The starting design was a nanobody modelled against Immunity protein 10 from Streptomyces, lying across several of the target's strands and a neighbouring loop. All structures and outcomes described here are computational predictions, and none comes from an assay.

Target sequence: MSNAVNRPEWLVRVVAVQENVPDSCFIVGIAEDEYGEGRYLTLQSGLEEPGEQERRLGLDSYCVVNETGGVHYGGIESVALSADQISFRFTSEAVGALSLPDQEMTLDIAPGSDVQNLRDGLRRVLTYGNPDKFPAELHI

Starting nanobody: DVQLQASGGGSVQAGGSLRLSCVASQNLFFYGTYGWYRQVPGSQRERVALINIFGIPYAGSVEGRFTISRDNAKNSIYLQMNNLKPEDSAVYYCRARFAGDYWGQGTQVTVSS

In silico complex, binder last:
Amino acid sequence: MSNAVNRPEWLVRVVAVQENVPDSCFIVGIAEDEYGEGRYLTLQSGLEEPGEQERRLGLDSYCVVNETGGVHYGGIESVALSADQISFRFTSEAVGALSLPDQEMTLDIAPGSDVQNLRDGLRRVLTYGNPDKFPAELHI
Amino acid sequence: DVQLQASGGGSVQAGGSLRLSCVASQNLFFYGTYGWYRQVPGSQRERVALINIFGIPYAGSVEGRFTISRDNAKNSIYLQMNNLKPEDSAVYYCRARFAGDYWGQGTQVTVSS
């Protein structure tokens, strides 16, 4: 029964928050290693509001990508961030697309991580584009 | 399915330089990890240089001599290798990990003393 999985699944050792003007994207990433060989979660958005074609195609929100190769637009219902822990709740669709073991994911954050930058990045990326896809709960 | 083609290897004398290129058959997404590994016959592939949104880690033996870069417009990853040494001789493989785990076919680098 997977509903008992409220413990940290892996440790966030690396945080990235960056704007890439040449590729017109903003990215927030968390990972267990700098080599990208372990688990990670990245959230990306555009730098400008979605255009008409993106809205028609449902590409009008942040995009979640993880180490399984899954890609999903939207799909985060809530995020809670403290100095040493981050918790997500995903929609069932996102669980499927990202091959997650549970709708809830709780991760410890290694000491010395740039949590303030992560907080600011998350507020920006998670409120990009289509408001229907913004998390209903942001405790950041 | 992503195909990676590595090129730019060859023979050089110690102290020389080479530039390796790896061209992907589709876009290199920002969230991926890309880079170069090398292998001498009879050994496991070893990490040389990687690039991703989290950083640009190098093997200690090549730091300061090799530089990895990427060009998203050309779907390409490069490895500039300067001050080459005989121990750098190997088959160099590019790798892309973003929606799967993909390897190029390799390019031979031979550094003579």

Residues are numbered sequentially along each chain, without an antibody numbering scheme. From CDR2, binder F54 lay on target V14, A16, G29, I30, A31 and Y40, with binder I53 alongside. CDR1 added F30 and Y31. The target loop from E34 to E37 met binder L50, N52, P57 and R97. The framework also took part: its Y37 and R47 made a hydrogen bond and a salt bridge, respectively, with target E37, and its N72 hydrogen-bonded to target D23. Every mutation below is in the binder.

The first step, F54I, was predicted to be very harmful. The phenylalanine had covered a largely nonpolar patch rich in small target residues, including A16, G29 and A31, and the variant could not be placed reliably. A flat ring can lie close against such a surface, which a shorter, branched isoleucine probably could not cover.

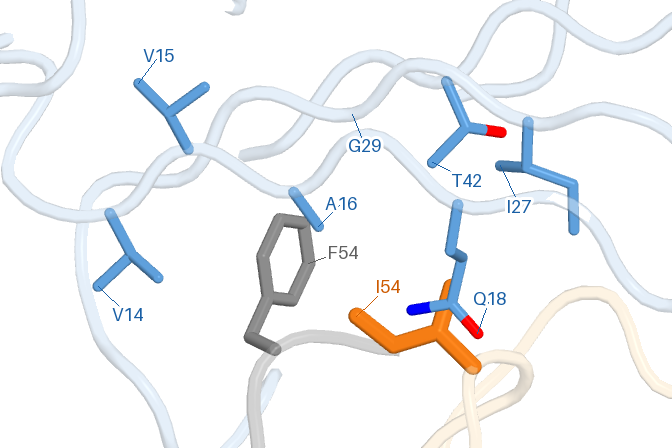
F54I laid onto the earlier pose, with the old side chain in gray, the new one in orange, and target residues including V14, A16 and G29 in blue. In every panel, a dashed line is a polar contact in that particular model; the text counts only contacts that most of the models share.

Next, I53S ranked far lower than the starting design. Isoleucine had rested against target A16 and I27 while making a backbone hydrogen bond to target Q18. With serine, no dependable pose emerged. Serine has the same backbone groups, so the loss of nonpolar bulk is the likelier cause.

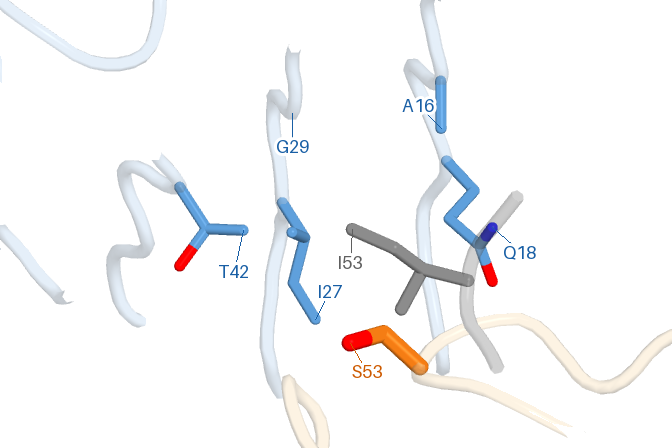
I53S laid onto the earlier pose, near target A16, Q18 and I27.

The pair I53H and P57T was predicted to diminish binding greatly. It put a polar ring where isoleucine had met target A16 and I27, and removed the proline lying against target Y35. The resulting pose was uncertain, and either mutation, or both, could have been responsible.

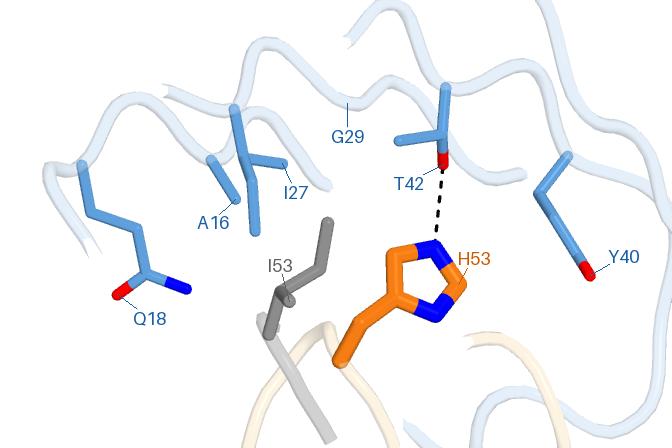
I53H beside target A16, Q18 and I27.

With N52K, the nanobody was predicted to bind far more weakly. Asparagine had hydrogen-bonded to the backbone of target E34, whereas the lysine variant had no trustworthy placement. A positive charge might seem suited to this acidic loop, but a backbone hydrogen bond demands precise reach, and lysine was probably too long.

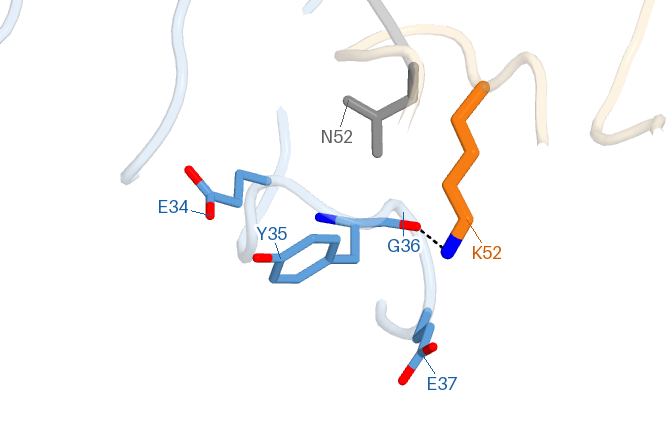
N52K at the target loop of E34, Y35, G36 and E37.

Y31I ranked lower than the start. Tyrosine had contacted target V65, and its replacement left the binding arrangement unresolved. Isoleucine is a reasonable partner for valine in general, but here it may have lacked the ring's reach.

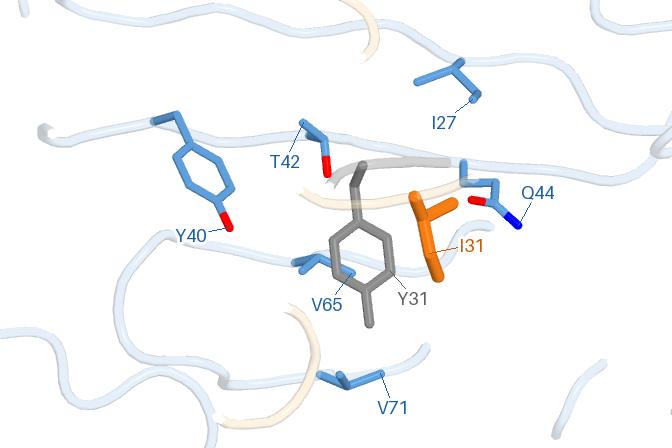
Y31I among target Y40, T42 and V65.

L50V was predicted to boost binding and became the running best. Both leucine and valine lay against target Y35, so the contacts alone do not explain the gain. The shorter side chain may simply have fitted more comfortably beside the ring. V50 was carried forward.

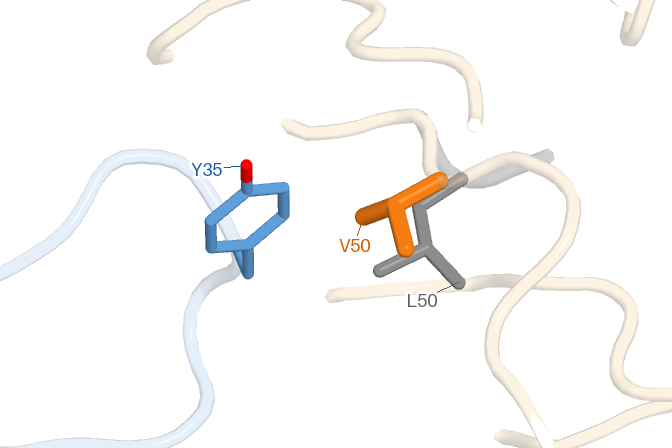
L50V next to target Y35.

Adding Y31F and N52H together was predicted to be very harmful. The first removed the hydroxyl from the ring that met target V65, and the second replaced the amide bonded to the backbone of target E34. No reliable pose was obtained. The earlier N52K result makes position 52 a suspect, but this step did not separate the two mutations.

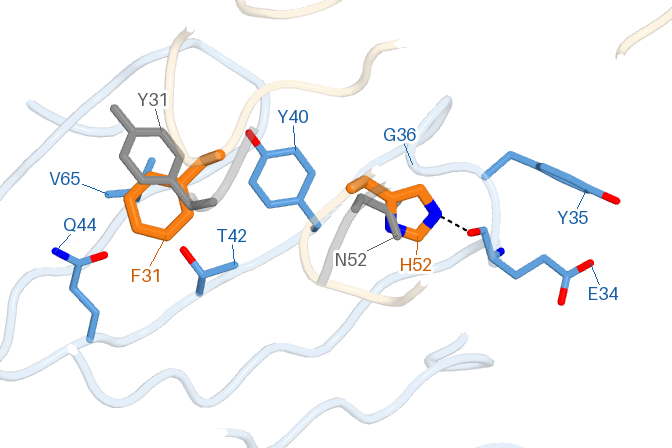
Y31F and N52H with target E34, Y35, Y40 and V65.

P57R ranked far below the running best, in which the proline touched both E34 and Y35 of the target. Arginine could in principle pair with that glutamate, yet the variant could not be positioned with confidence. A long, flexible side chain may have been a poor substitute for a compact ring.

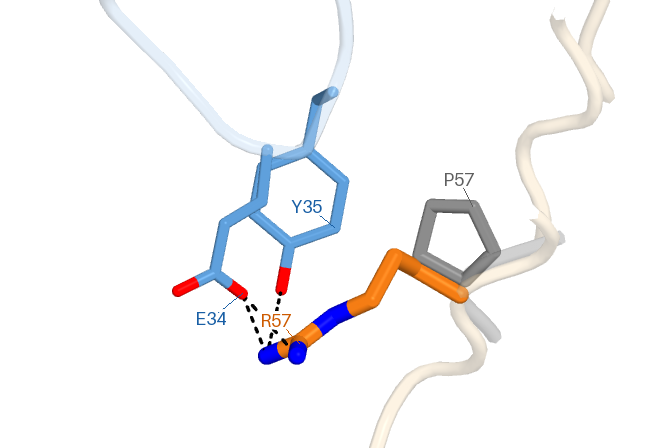
P57R beside target E34 and Y35.

At the same position, P57L was predicted to bind far more weakly than the running best, again with an uncertain pose. Nonpolar character alone therefore seemed insufficient against target E34 and Y35. Both substitutions suggest that proline's shape, or its restraint of the binder's backbone, mattered.

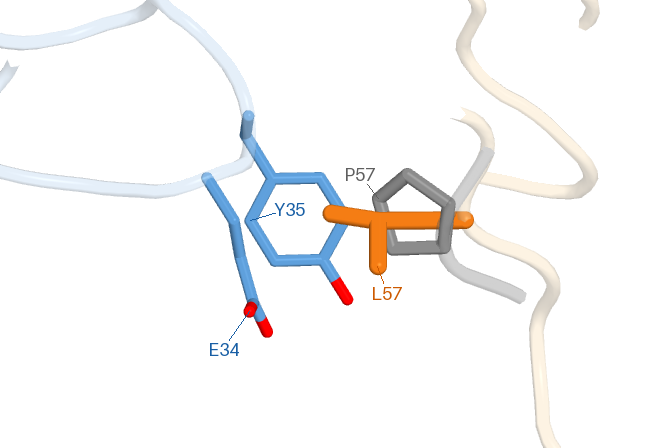
P57L beside target E34 and Y35.

In CDR3, A99P was predicted to be harmful. Alanine and proline each only grazed target G69, so the contacts offer no explanation. Proline may have restricted the loop's shape unfavorably.

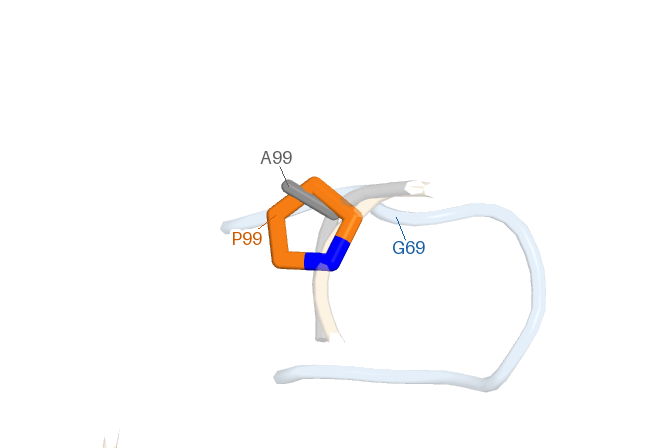
A99P near target G69.

F30N was predicted to be harmless, ranking about level with the running best. Phenylalanine had spread over target Q18, N20, C25 and I27. Asparagine kept the I27 contact and added a hydrogen bond to target D23, which may have offset the lost packing. The large ring thus appeared dispensable, although the mutation was not kept.

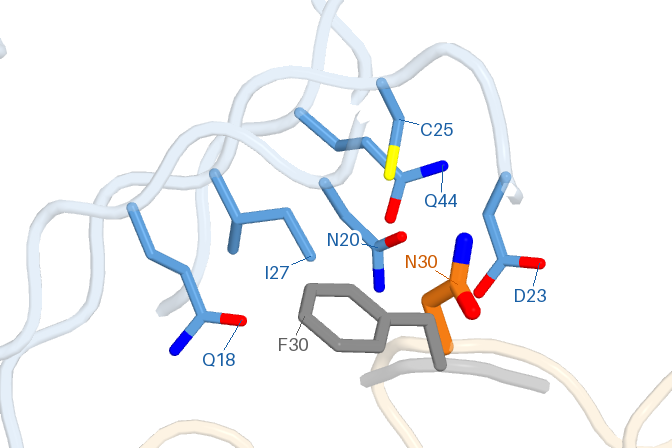
F30N among target Q18, N20, D23, C25 and I27.

I53P was predicted to diminish binding. The backbone hydrogen bond to target Q18 survived, but the side chain now met target T42 in place of A16 and I27. Other contacts shifted too: binder F54, for example, gained target Y40 and lost V15, while binder F30 lost target Q18. As with the other replacements of I53, giving up isoleucine's fit on the nonpolar pair was a plausible cost.

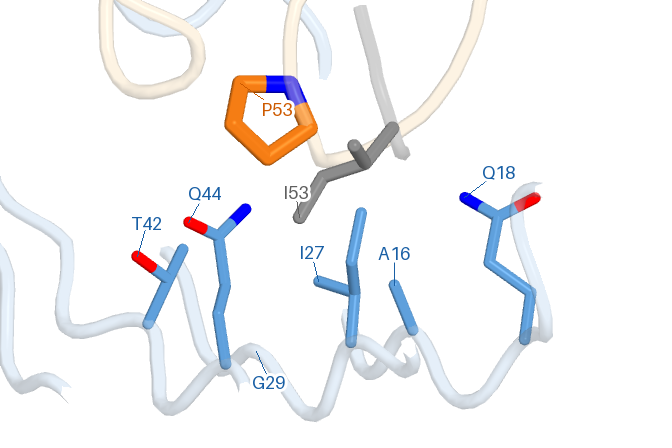
I53P with target A16, Q18, I27 and T42.

The combination of F54Y and A99G was predicted to be helpful, and both joined V50 in the running best. Tyrosine retained the ring's contacts with target V14, V15, A16, G29, I30 and A31, and added a hydrogen bond to the backbone of I30. Glycine only brushed target T68 and G69, and binder F30 lost contact with target Q18. The new hydrogen bond is an attractive explanation, but glycine's flexibility could also have contributed, and neither mutation was tested alone.

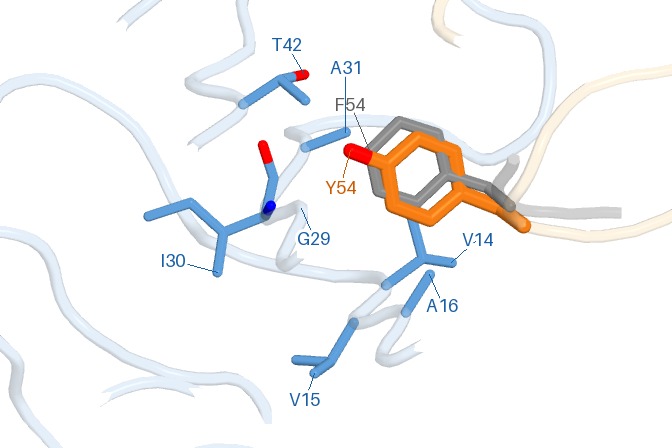
F54Y over target V14, V15, A16, G29, I30 and A31.

On that background, F30V was predicted to bind far more tightly and became the running best. Phenylalanine had been touching target N20 and I27, whereas valine touched N20 and C25. Nearby, binder Y31 gained contact with target Y40, and binder I53 gained packing against target Q18 and I27. A compact nonpolar residue may have let these neighbours settle closer. Smaller size alone seems an incomplete explanation, since asparagine had brought no gain, albeit on an earlier background.

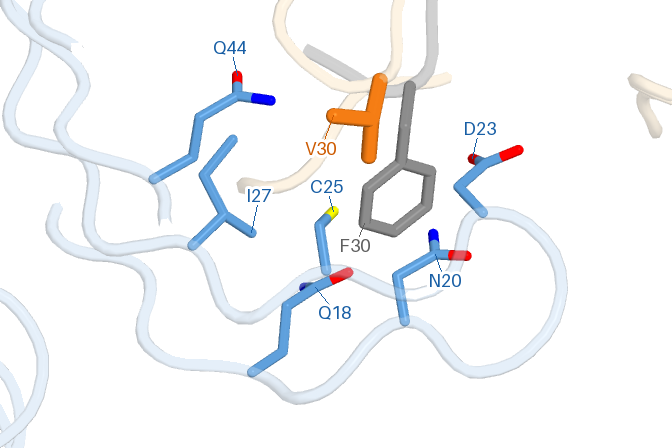
F30V among target N20, C25 and I27.

V50K ranked far lower than the running best. Lysine formed a salt bridge with target E37 but gave up valine's contact with target Y35. Farther away, binder Y31 lost target Y40 and T42, which binder Y54 picked up, and binder V30 moved from target N20 to I27. The new charge pair apparently could not repay the lost packing and rearrangement, perhaps because E37 already had partners on the binder.

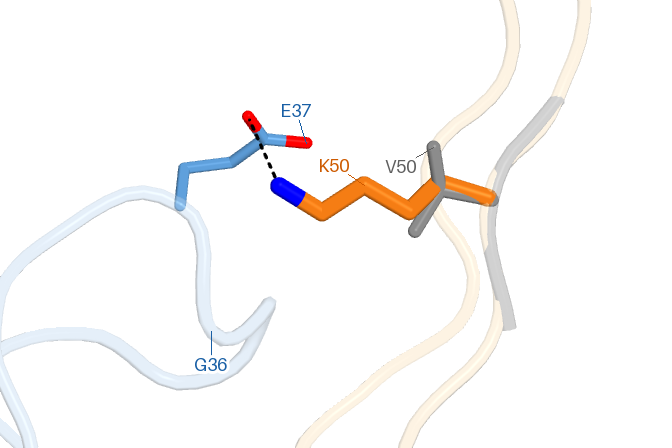
V50K near target G36 and E37, with the old binder laid onto the new pose.

T33Q with R97K was predicted to diminish binding sharply. Glutamine kept threonine's contact with target G36, but lysine only skimmed target G36 and E37, where arginine had rested against E37. Binder Y31 also lost target Y40, and binder R70 lost its salt bridge with target D23. Extra bulk at position 33 or the loss of arginine's broad, flat end could have disturbed the fit, and the two effects could not be separated.

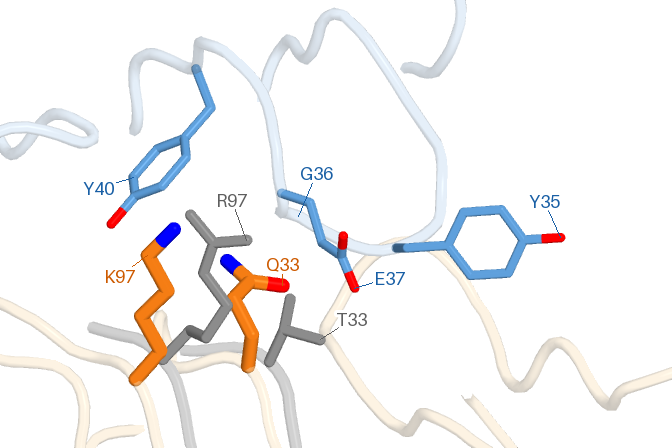
T33Q and R97K with target Y35, G36, E37 and Y40.

The best design overall carried F30V, L50V, F54Y and A99G. It ranked far higher than the start, and its interface was predicted with confidence.

Final nanobody: DVQLQASGGGSVQAGGSLRLSCVASQNLFVYGTYGWYRQVPGSQRERVAVINIYGIPYAGSVEGRFTISRDNAKNSIYLQMNNLKPEDSAVYYCRARFGGDYWGQGTQVTVSS

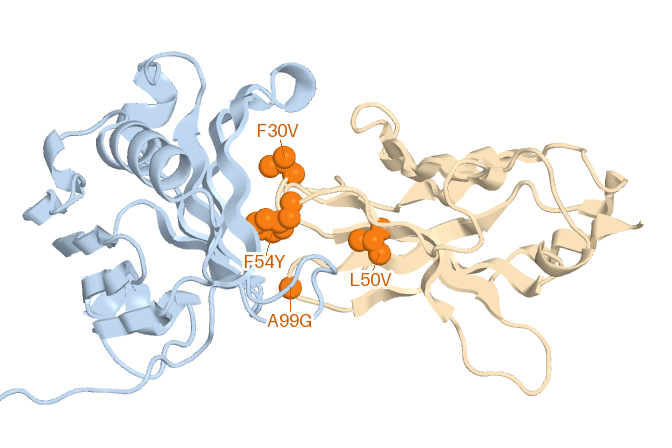
The whole final complex, with the target in pale blue, the binder in pale orange and the side chains that differ from the start as orange spheres.

On the target's strands, the predictions favored an aromatic ring at binder position 54, with tyrosine able to bond to the target backbone as well. Beside it, they favored isoleucine at 53 against target A16 and I27, tyrosine at 31 and a compact valine at 30. Along the target loop from E34 to E37, they favored binder V50, N52 and P57, with binder Y37, R47, R95 and R97 surrounding target E37. The best model also kept binder T33 against target G36 and binder R70 and N72 paired with target D23. Glycine at binder position 99 was compatible with this arrangement, though its own contribution remained unknown.

The predictions disfavored replacing the binder's rings at 31 or 54 with isoleucine, each substitution tried at 52, 53 or 57, proline at 99, and the T33Q and R97K pair. They also disfavored added positive charge at 50, 52 or 57, despite the target's acidic loop nearby, which suggests that close fit mattered more there than extra charge pairing.